Variants of a minibinder against a CopG family regulator

The target is a CopG family transcriptional regulator from Halobacteria.

Target sequence: MSSSPQTETYEVTLTRDEQWVAHHVLSNRFDEALDDDETPPEWVLESLEAIEADAETRLTGSQADRLYTALTAYVDRDDAPDGDVVHGSAALETLEGVREA

Starting binder sequence: SAEGIIERIREALEELGQPRRYIERVVRLMKKIAKKGHVREVEAAAEILEGLARGESSEKQLEKLEKLVASVDPNDFTLVAALRAVRVAIKNH

Backbone model:
């Protein structure tokens, strides 16, 4: 699995509320692709699998970077619920630590 | 009927205390695949969720789900998405 630096995974410890916001963002991207009759992006599929797994969440640096970008866009939306902004911003802090490693 | 099976799914997810927007996403996906003729898979998902709601082993339900996911066309992304959405309920139980 981790035979090269580019495929290394990092533990991303999210609270349950943070996981739900991340899941919401990823599943929206997935569903938008389906509604457009498109193949969902592979990073979305892989990140959803990591969040949905029955083990600790582990992401590659690339997955963490792309999730960070997607979460940033989400929490910046005018229509994001206040709870999502709070928990999404906390998830961004956790992801920032992974991106810097 | 498909509608009745999907209502069983909703009720099981509510009993499991799942968030409303997650329940609505699952229901939406199940309706889509039912319209495509995947009623058997919708019923299998309902049985898995009802077993979980009754307190049956999460490990047993995960095994059933993994077999179901392995049995479908991996390029039918809507079907795969609908079945994988059940995994979140198992993880959070």
């Amino acid at each position: 699995m981790s035979s090269s630096p580019q495929t290394e995974t990092y533990e991303v410890t999210l609270t349950r509320d943070e996981q739900w916001v991340a899941h919401h963002v990823l599943s929206n991207r997935f569903d938008e692709a389906l509604d457009d009759d498109e193949t969902p992006p592979e990073w979305v599929l892989e990140s959803l699998e990591a969040i949905e797994a029955d083990a600790e969440t582990r992401l590659t640096g690339s997955q963490a970077d792309r999730l960070y970008t997607a979460l940033t866009a989400y929490v910046d939306r005018d229509d994001a619920p206040d709870g999502d902004v709070v928990h999404g911003s906390a998830a961004l802090e956790t992801l920032e630590g992974v991106r810097e490693a | 009927s498909a509608e009745g099976i999907i209502e069983r799914i909703r009720e099981a997810l509510e009993e499991l205390g799942q968030p409303r927007r997650y329940i609505e996403r699952v229901v939406r996906l199940m309706k889509k695949i039912a319209k495509k003729g995947h009623v058997r898979e919708v019923e299998a998902a309902a049985e898995i969720l009802e077993g979980l709601a009754r307190g049956e082993s999460s490990e047993k339900q995960l095994e059933k789900l993994e077999k179901l996911v392995a049995s479908v066309d991996p390029n039918d992304f809507t079907l795969v998405a609908a079945l994988r959405a059940v995994r979140v309920a198992i993880k959070n139980h």

All structures and binding effects here come from computation rather than measurement.

The first candidate has glutamine in place of Arg84, on binder helix 5, and its predicted affinity is lower than that of the starting design, our initial reference. The arginine forms a salt bridge with target Glu49. The variant cannot be placed reliably on the target, so blaming the missing charge is an inference. Arg84 stays.

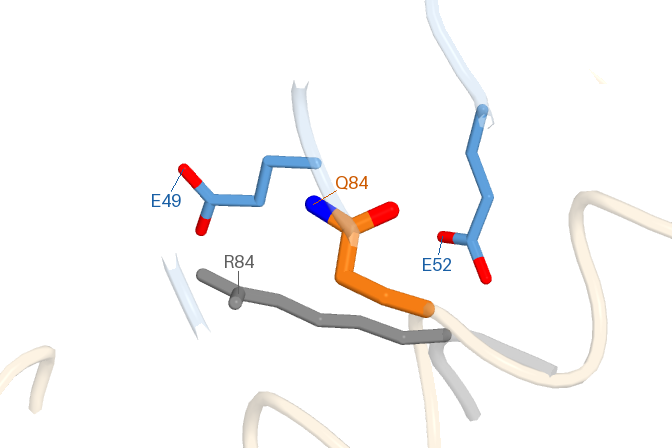
Glutamine (orange) in place of binder Arg84 (gray), with target Glu49 and Glu52 in blue. In every panel, a dashed line is a polar contact in that particular model; the text follows the consensus of the predictions, so the two can differ.

With tyrosine in place of Phe77 and tryptophan in place of Asn92, both on helix 5, the binder is expected to bind tighter. Tyr77 lies against target Thr39 and Pro40, as phenylalanine does. Asn92 meets target Arg16 and Trp20, whereas the broad indole also reaches Gln19, His23 and Ile51. That suggests a role for tryptophan, though this pair cannot apportion the credit. Both mutations enter the reference.

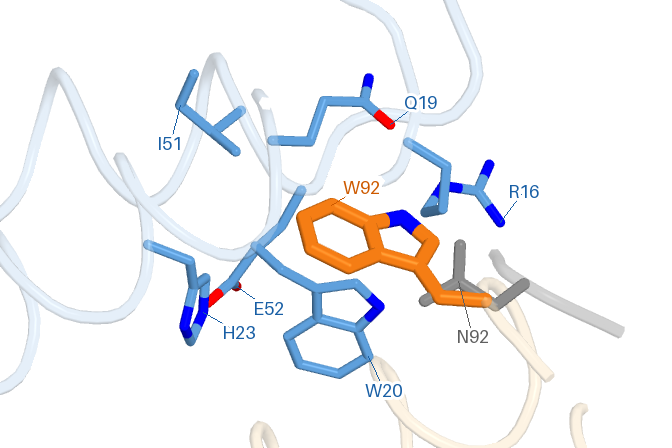
Tryptophan in place of binder Asn92, with target Arg16, Gln19, Trp20, His23 and Ile51.

When you put serine in place of Trp92, predicted affinity falls sharply. Serine only grazes target Arg16 and Trp20, and the salt bridges from binder Arg84 to target Glu52 and from binder Lys91 to target Asp54 disappear. The large ring seems to anchor this end of the helix, and it stays.

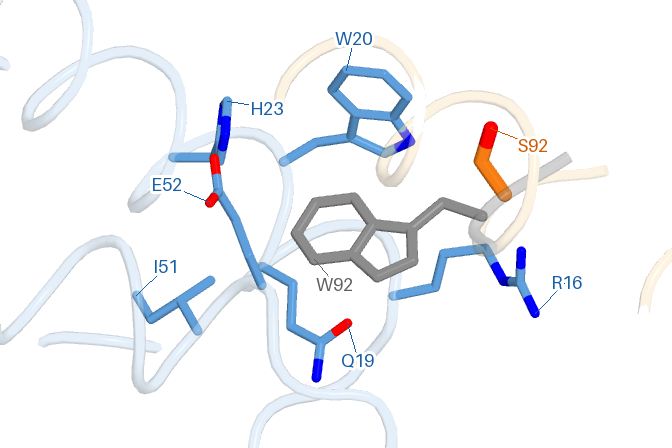
Serine in place of binder Trp92, with target Arg16, Gln19, Trp20, His23 and Ile51.

Histidine in place of Arg21, on helix 2, is classed by the prediction as affinity-enhancing. Arginine rests on target His24 and pairs with target Asp84; histidine gives up the salt bridge but lies against both Trp20 and His24. A compact ring may suit these aromatic neighbours better. This candidate becomes the reference.

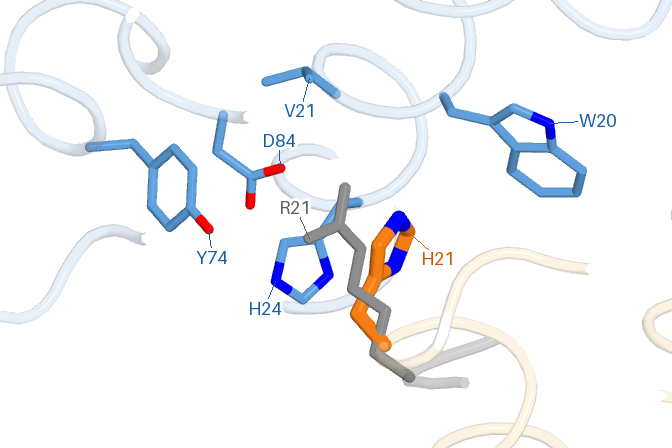
Histidine in place of binder Arg21, with target Trp20, His24 and Asp84.

Modelled with the target, the candidate with arginine in place of Lys32, on helix 2, appears to be a weaker binder. Either side chain forms a salt bridge with target Asp35, so the contacts do not explain the difference. The reference keeps lysine.

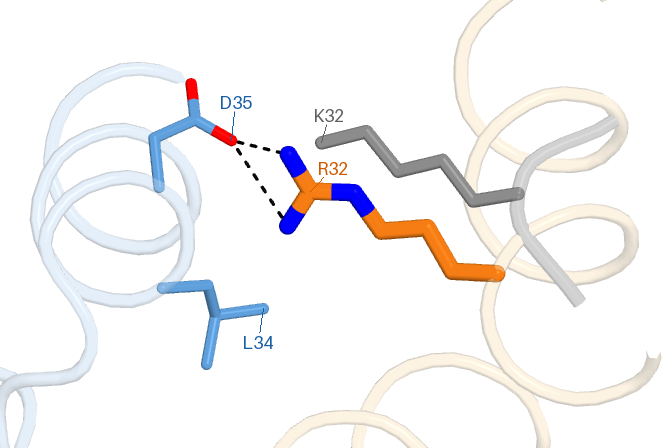
Arginine in place of binder Lys32, with target Leu34 and Asp35.

The predicted affinity of a candidate with glutamate in place of both His21 and Arg25, on helix 2, decreases greatly. In the reference, His21 meets target Trp20 and His24, while Arg25 lies on target Ser27 and pairs with Asp31. No dependable complex emerges for the variant. Repulsion from the target's acidic residues is plausible, but the mutations cannot be judged separately, and neither is kept.

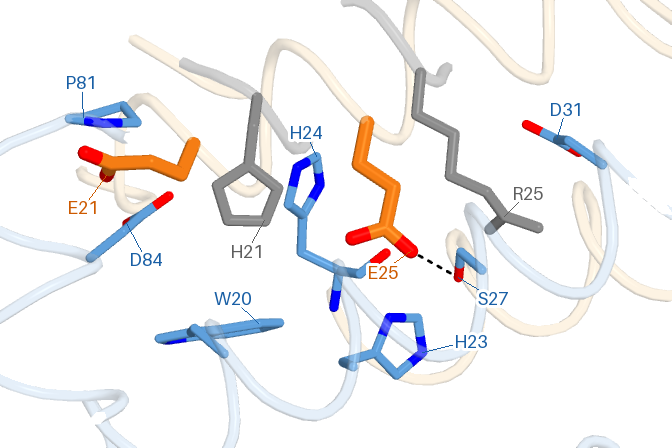
Glutamates in place of binder His21 and Arg25, with target Trp20, His24, Ser27, Asp31 and Asp84.

After methionine goes in place of both Ala81 and Trp92 on helix 5, the binder is expected to bind far more loosely. Met81 touches target Phe30, just as alanine does. Met92 keeps the backbone hydrogen bond to target Arg16 and the packing with Gln19 and Trp20, but no longer packs against Arg16, His23 or Ile51. That smaller footprint could explain the loss, although Met81 may contribute. Both are dropped.

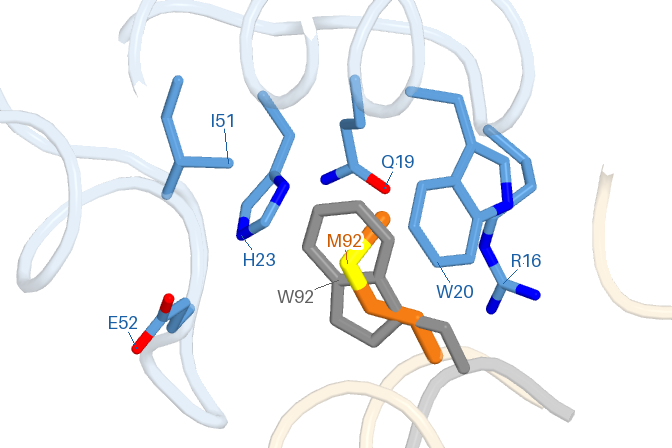
Methionine in place of binder Trp92, with target Arg16, Gln19, Trp20, His23 and Ile51.

Put serine in place of Arg25, and computed affinity falls steeply. The short side chain only brushes target Ser27, and the salt bridge to Asp31 is gone. New packing along binder helix 5 apparently cannot make up for that charge pair, so Arg25 stays.

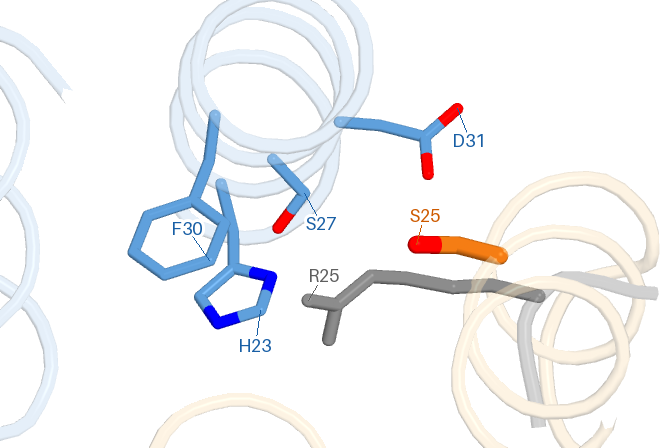
Serine in place of binder Arg25, with target Ser27 and Asp31.

Leucine in place of Trp92 ranks as strongly affinity-reducing in the prediction. Like methionine, it retains the backbone hydrogen bond to target Arg16 but packs only with Gln19 and Trp20. Hydrophobicity alone seems insufficient without the indole's reach to target His23 and Ile51. The reference is unchanged.

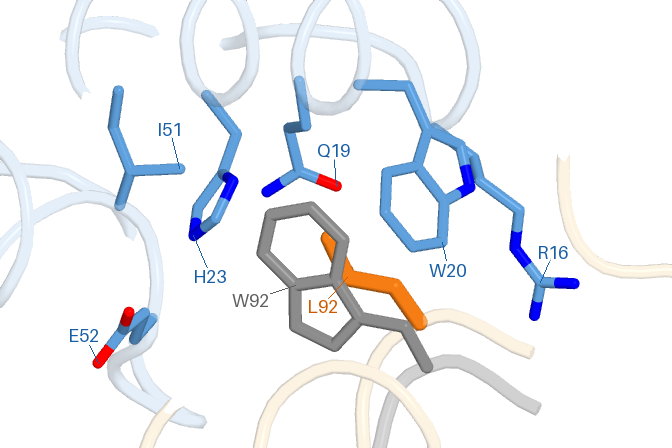
Leucine in place of binder Trp92, with target Arg16, Gln19, Trp20, His23 and Ile51.

In the modelled complex, the candidate with arginine in place of Tyr22, on helix 2, seems to bind about as well as the reference. Tyrosine contacts target Trp20 and His23, arginine only Trp20. Other contacts come and go, perhaps balancing out, and the mutation is not carried forward.

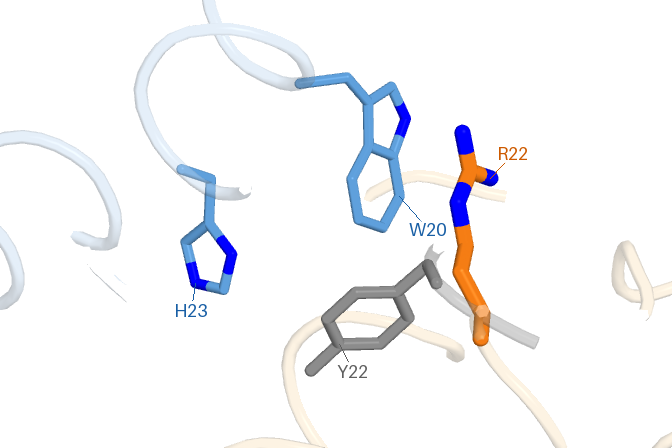
Arginine in place of binder Tyr22, with target Trp20 and His23.

The predicted affinity of the variant with asparagine in place of Arg28, on helix 2, is roughly maintained. The arginine pairs with target Asp31, whereas asparagine finds no lasting partner. This bridge may be dispensable because binder Arg25 already engages the same carboxylate. The reference retains Arg28.

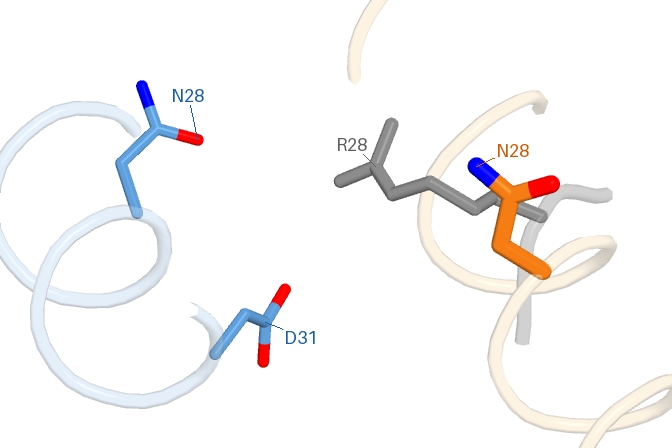
Asparagine in place of binder Arg28, with the target's own Asn28 and Asp31.

With isoleucine in place of Val88 and arginine in place of Lys91, both on helix 5, the binder is expected to bind more loosely. Isoleucine keeps valine's contacts with target Trp20 and Glu52. Arginine keeps lysine's hydrogen bond to the target Glu52 backbone but loses the salt bridge to Asp54. Either that loss or the extra bulk at 88 could be responsible, and neither mutation is kept.

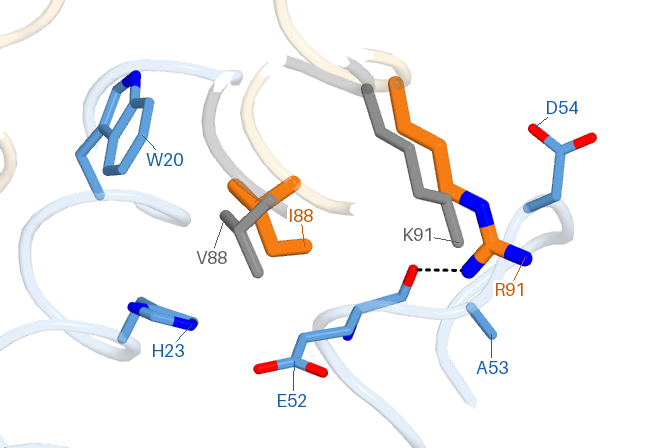
Isoleucine and arginine in place of binder Val88 and Lys91, with target Trp20, Glu52 and Asp54.

When you put isoleucine in place of Ala81 and histidine in place of Trp92, predicted affinity drops a long way. The variant's position on the target is too uncertain to read contacts from. Histidine may cover too little of tryptophan's patch, or isoleucine may crowd target Phe30, where alanine sits. Both are set aside.

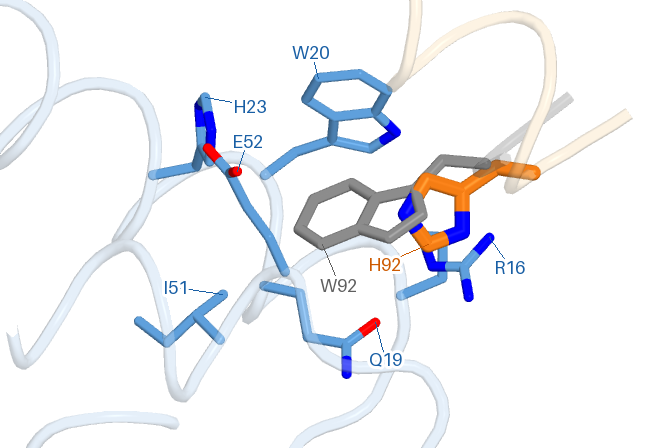
Histidine in place of binder Trp92, overlaid on the reference pose, with target Arg16, Gln19, Trp20, His23 and Ile51.

For valine in place of Tyr77, the computed verdict is affinity-enhancing. In the current reference the tyrosine only skims target Leu34, while valine settles against it. A small branched hydrocarbon probably fits that leucine better than a long ring with a polar tip. Val77 joins the reference.

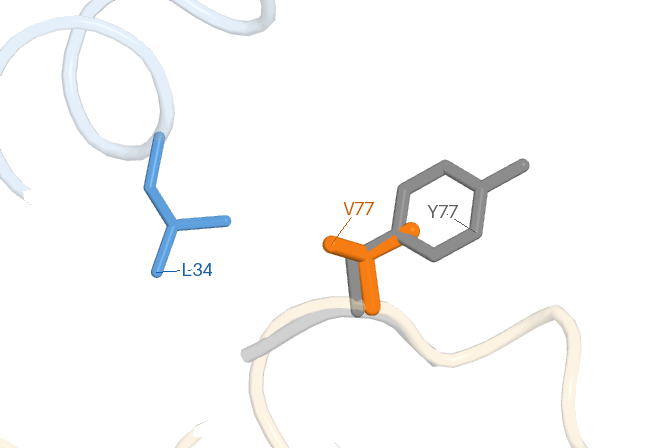
Valine in place of binder Tyr77, with target Leu34.

Modelled on the target, the candidate with isoleucine in place of Arg25 looks a much weaker binder. Isoleucine contacts target Ser27, Phe30 and Asp31 but cannot replace the salt bridge to Asp31. The binder also shifts, making new contacts while separating its Lys32 from target Asp35 and its Val77 from target Leu34. Extra packing seems a poor trade for the charge pair, and Arg25 remains.

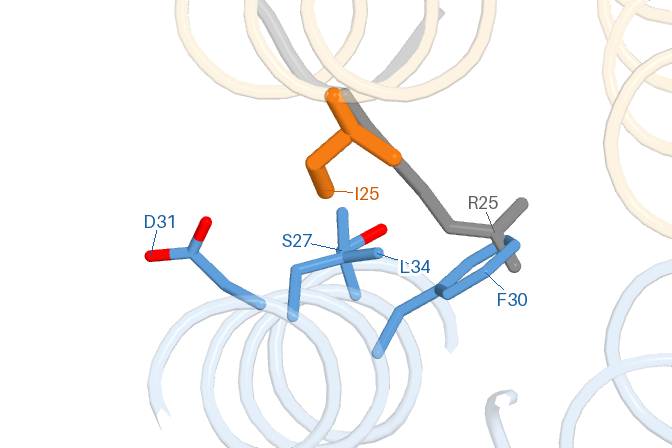
Isoleucine in place of binder Arg25, with the reference binder overlaid on the new pose beside target Ser27, Phe30, Asp31 and Leu34.

The computed affinity of the variant with threonine in place of Val88 decreases. Valine rests against target Trp20 and Glu52; threonine meets Trp20 and His23 and hydrogen-bonds to Glu52, while binder Arg87 gains salt bridges. These contacts do not account for the decline, though partly burying a hydroxyl may carry a cost. Valine stays.

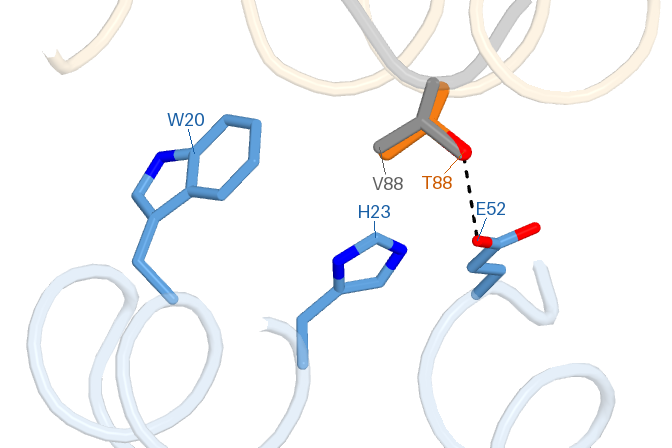
Threonine in place of binder Val88, with target Trp20, His23 and Glu52.

After histidine goes in place of Tyr22 and methionine in place of Val69, on helix 4, the binder is predicted to bind tighter. His22 keeps tyrosine's contact with target Trp20 but not His23, and neighbouring binder His21 gains packing against Trp20 in this comparison. Neither residue at 69 steadily touches the target, so any effect there is probably indirect. The contributions are unresolved, and both mutations enter the reference.

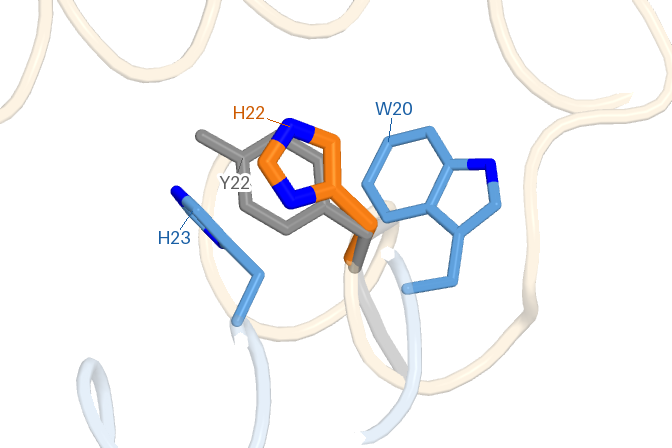
Histidine in place of binder Tyr22, with target Trp20 and His23.

Put asparagine in place of Arg25, and modelled affinity falls. The short, neutral amide makes only glancing contact with target His23 and Ser27 and loses arginine's bridge to Asp31, again a likely cause. Binder His21 also loses its hydrogen bond to target His24. The reference stands.

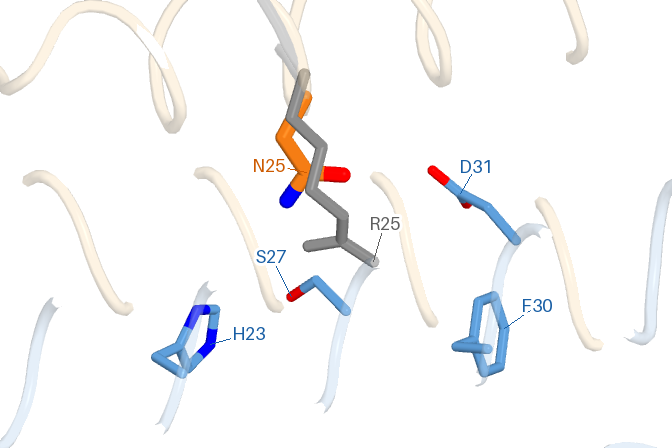
Asparagine in place of binder Arg25, with target His23, Ser27 and Asp31.

Lysine in place of Arg25, together with glutamine in place of Arg84, is predicted to be strongly affinity-reducing. Lysine hydrogen-bonds to target Ser27 but, despite its charge, does not pair with Asp31. Glutamine gives up the bridges to target Glu49 and Glu52 and holds no steady contact. Both helices lose charge pairs, so neither mutation can take all the blame, and neither is kept.

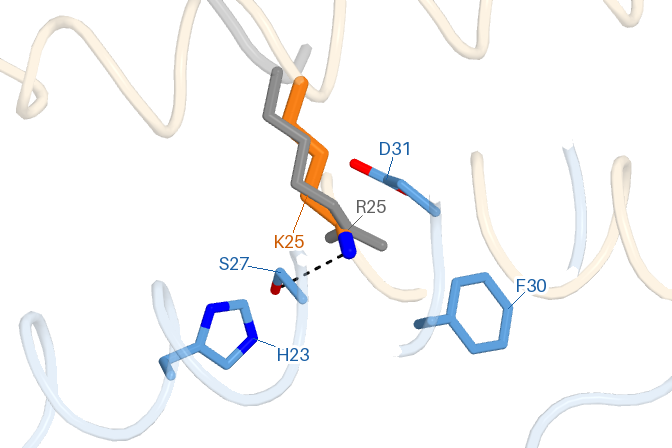
Lysine in place of binder Arg25, with target Ser27 and Asp31.

The best design of the series differs from the start by His21, His22, Met69, Val77 and Trp92. It is predicted to bind far better, with a confidently modelled interface.

Its sequence: SAEGIIERIREALEELGQPRHHIERVVRLMKKIAKKGHVREVEAAAEILEGLARGESSEKQLEKLEKLMASVDPNDVTLVAALRAVRVAIKWH

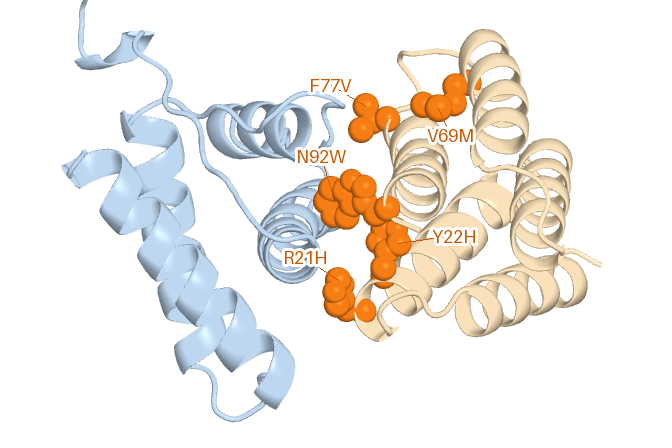
The whole final complex, with the target pale blue, the binder pale orange and side chains that differ from the start as orange spheres.

Against this target, the predictions favor aromatic packing around its Trp20, combined with well-placed positive charges facing its acidic residues. The clearest preferences are for binder Trp92, spanning target Arg16, Gln19, Trp20, His23 and Ile51, and binder Arg25, paired with target Asp31. They also favor binder Arg84 facing Glu49 and Glu52, lysine over arginine at 32 facing Asp35, and perhaps Lys91 facing Asp54. Compact side chains suit other binder positions: histidine at 21 against target Trp20 and His24, valine at 77 against Leu34, and valine at 88 against Trp20. Positions 22 and 28 appear more tolerant. The predictions argue against shrinking Trp92, sacrificing the salt bridges at 25 or 84, or adding a hydroxyl at 88, even when new contacts appear in return.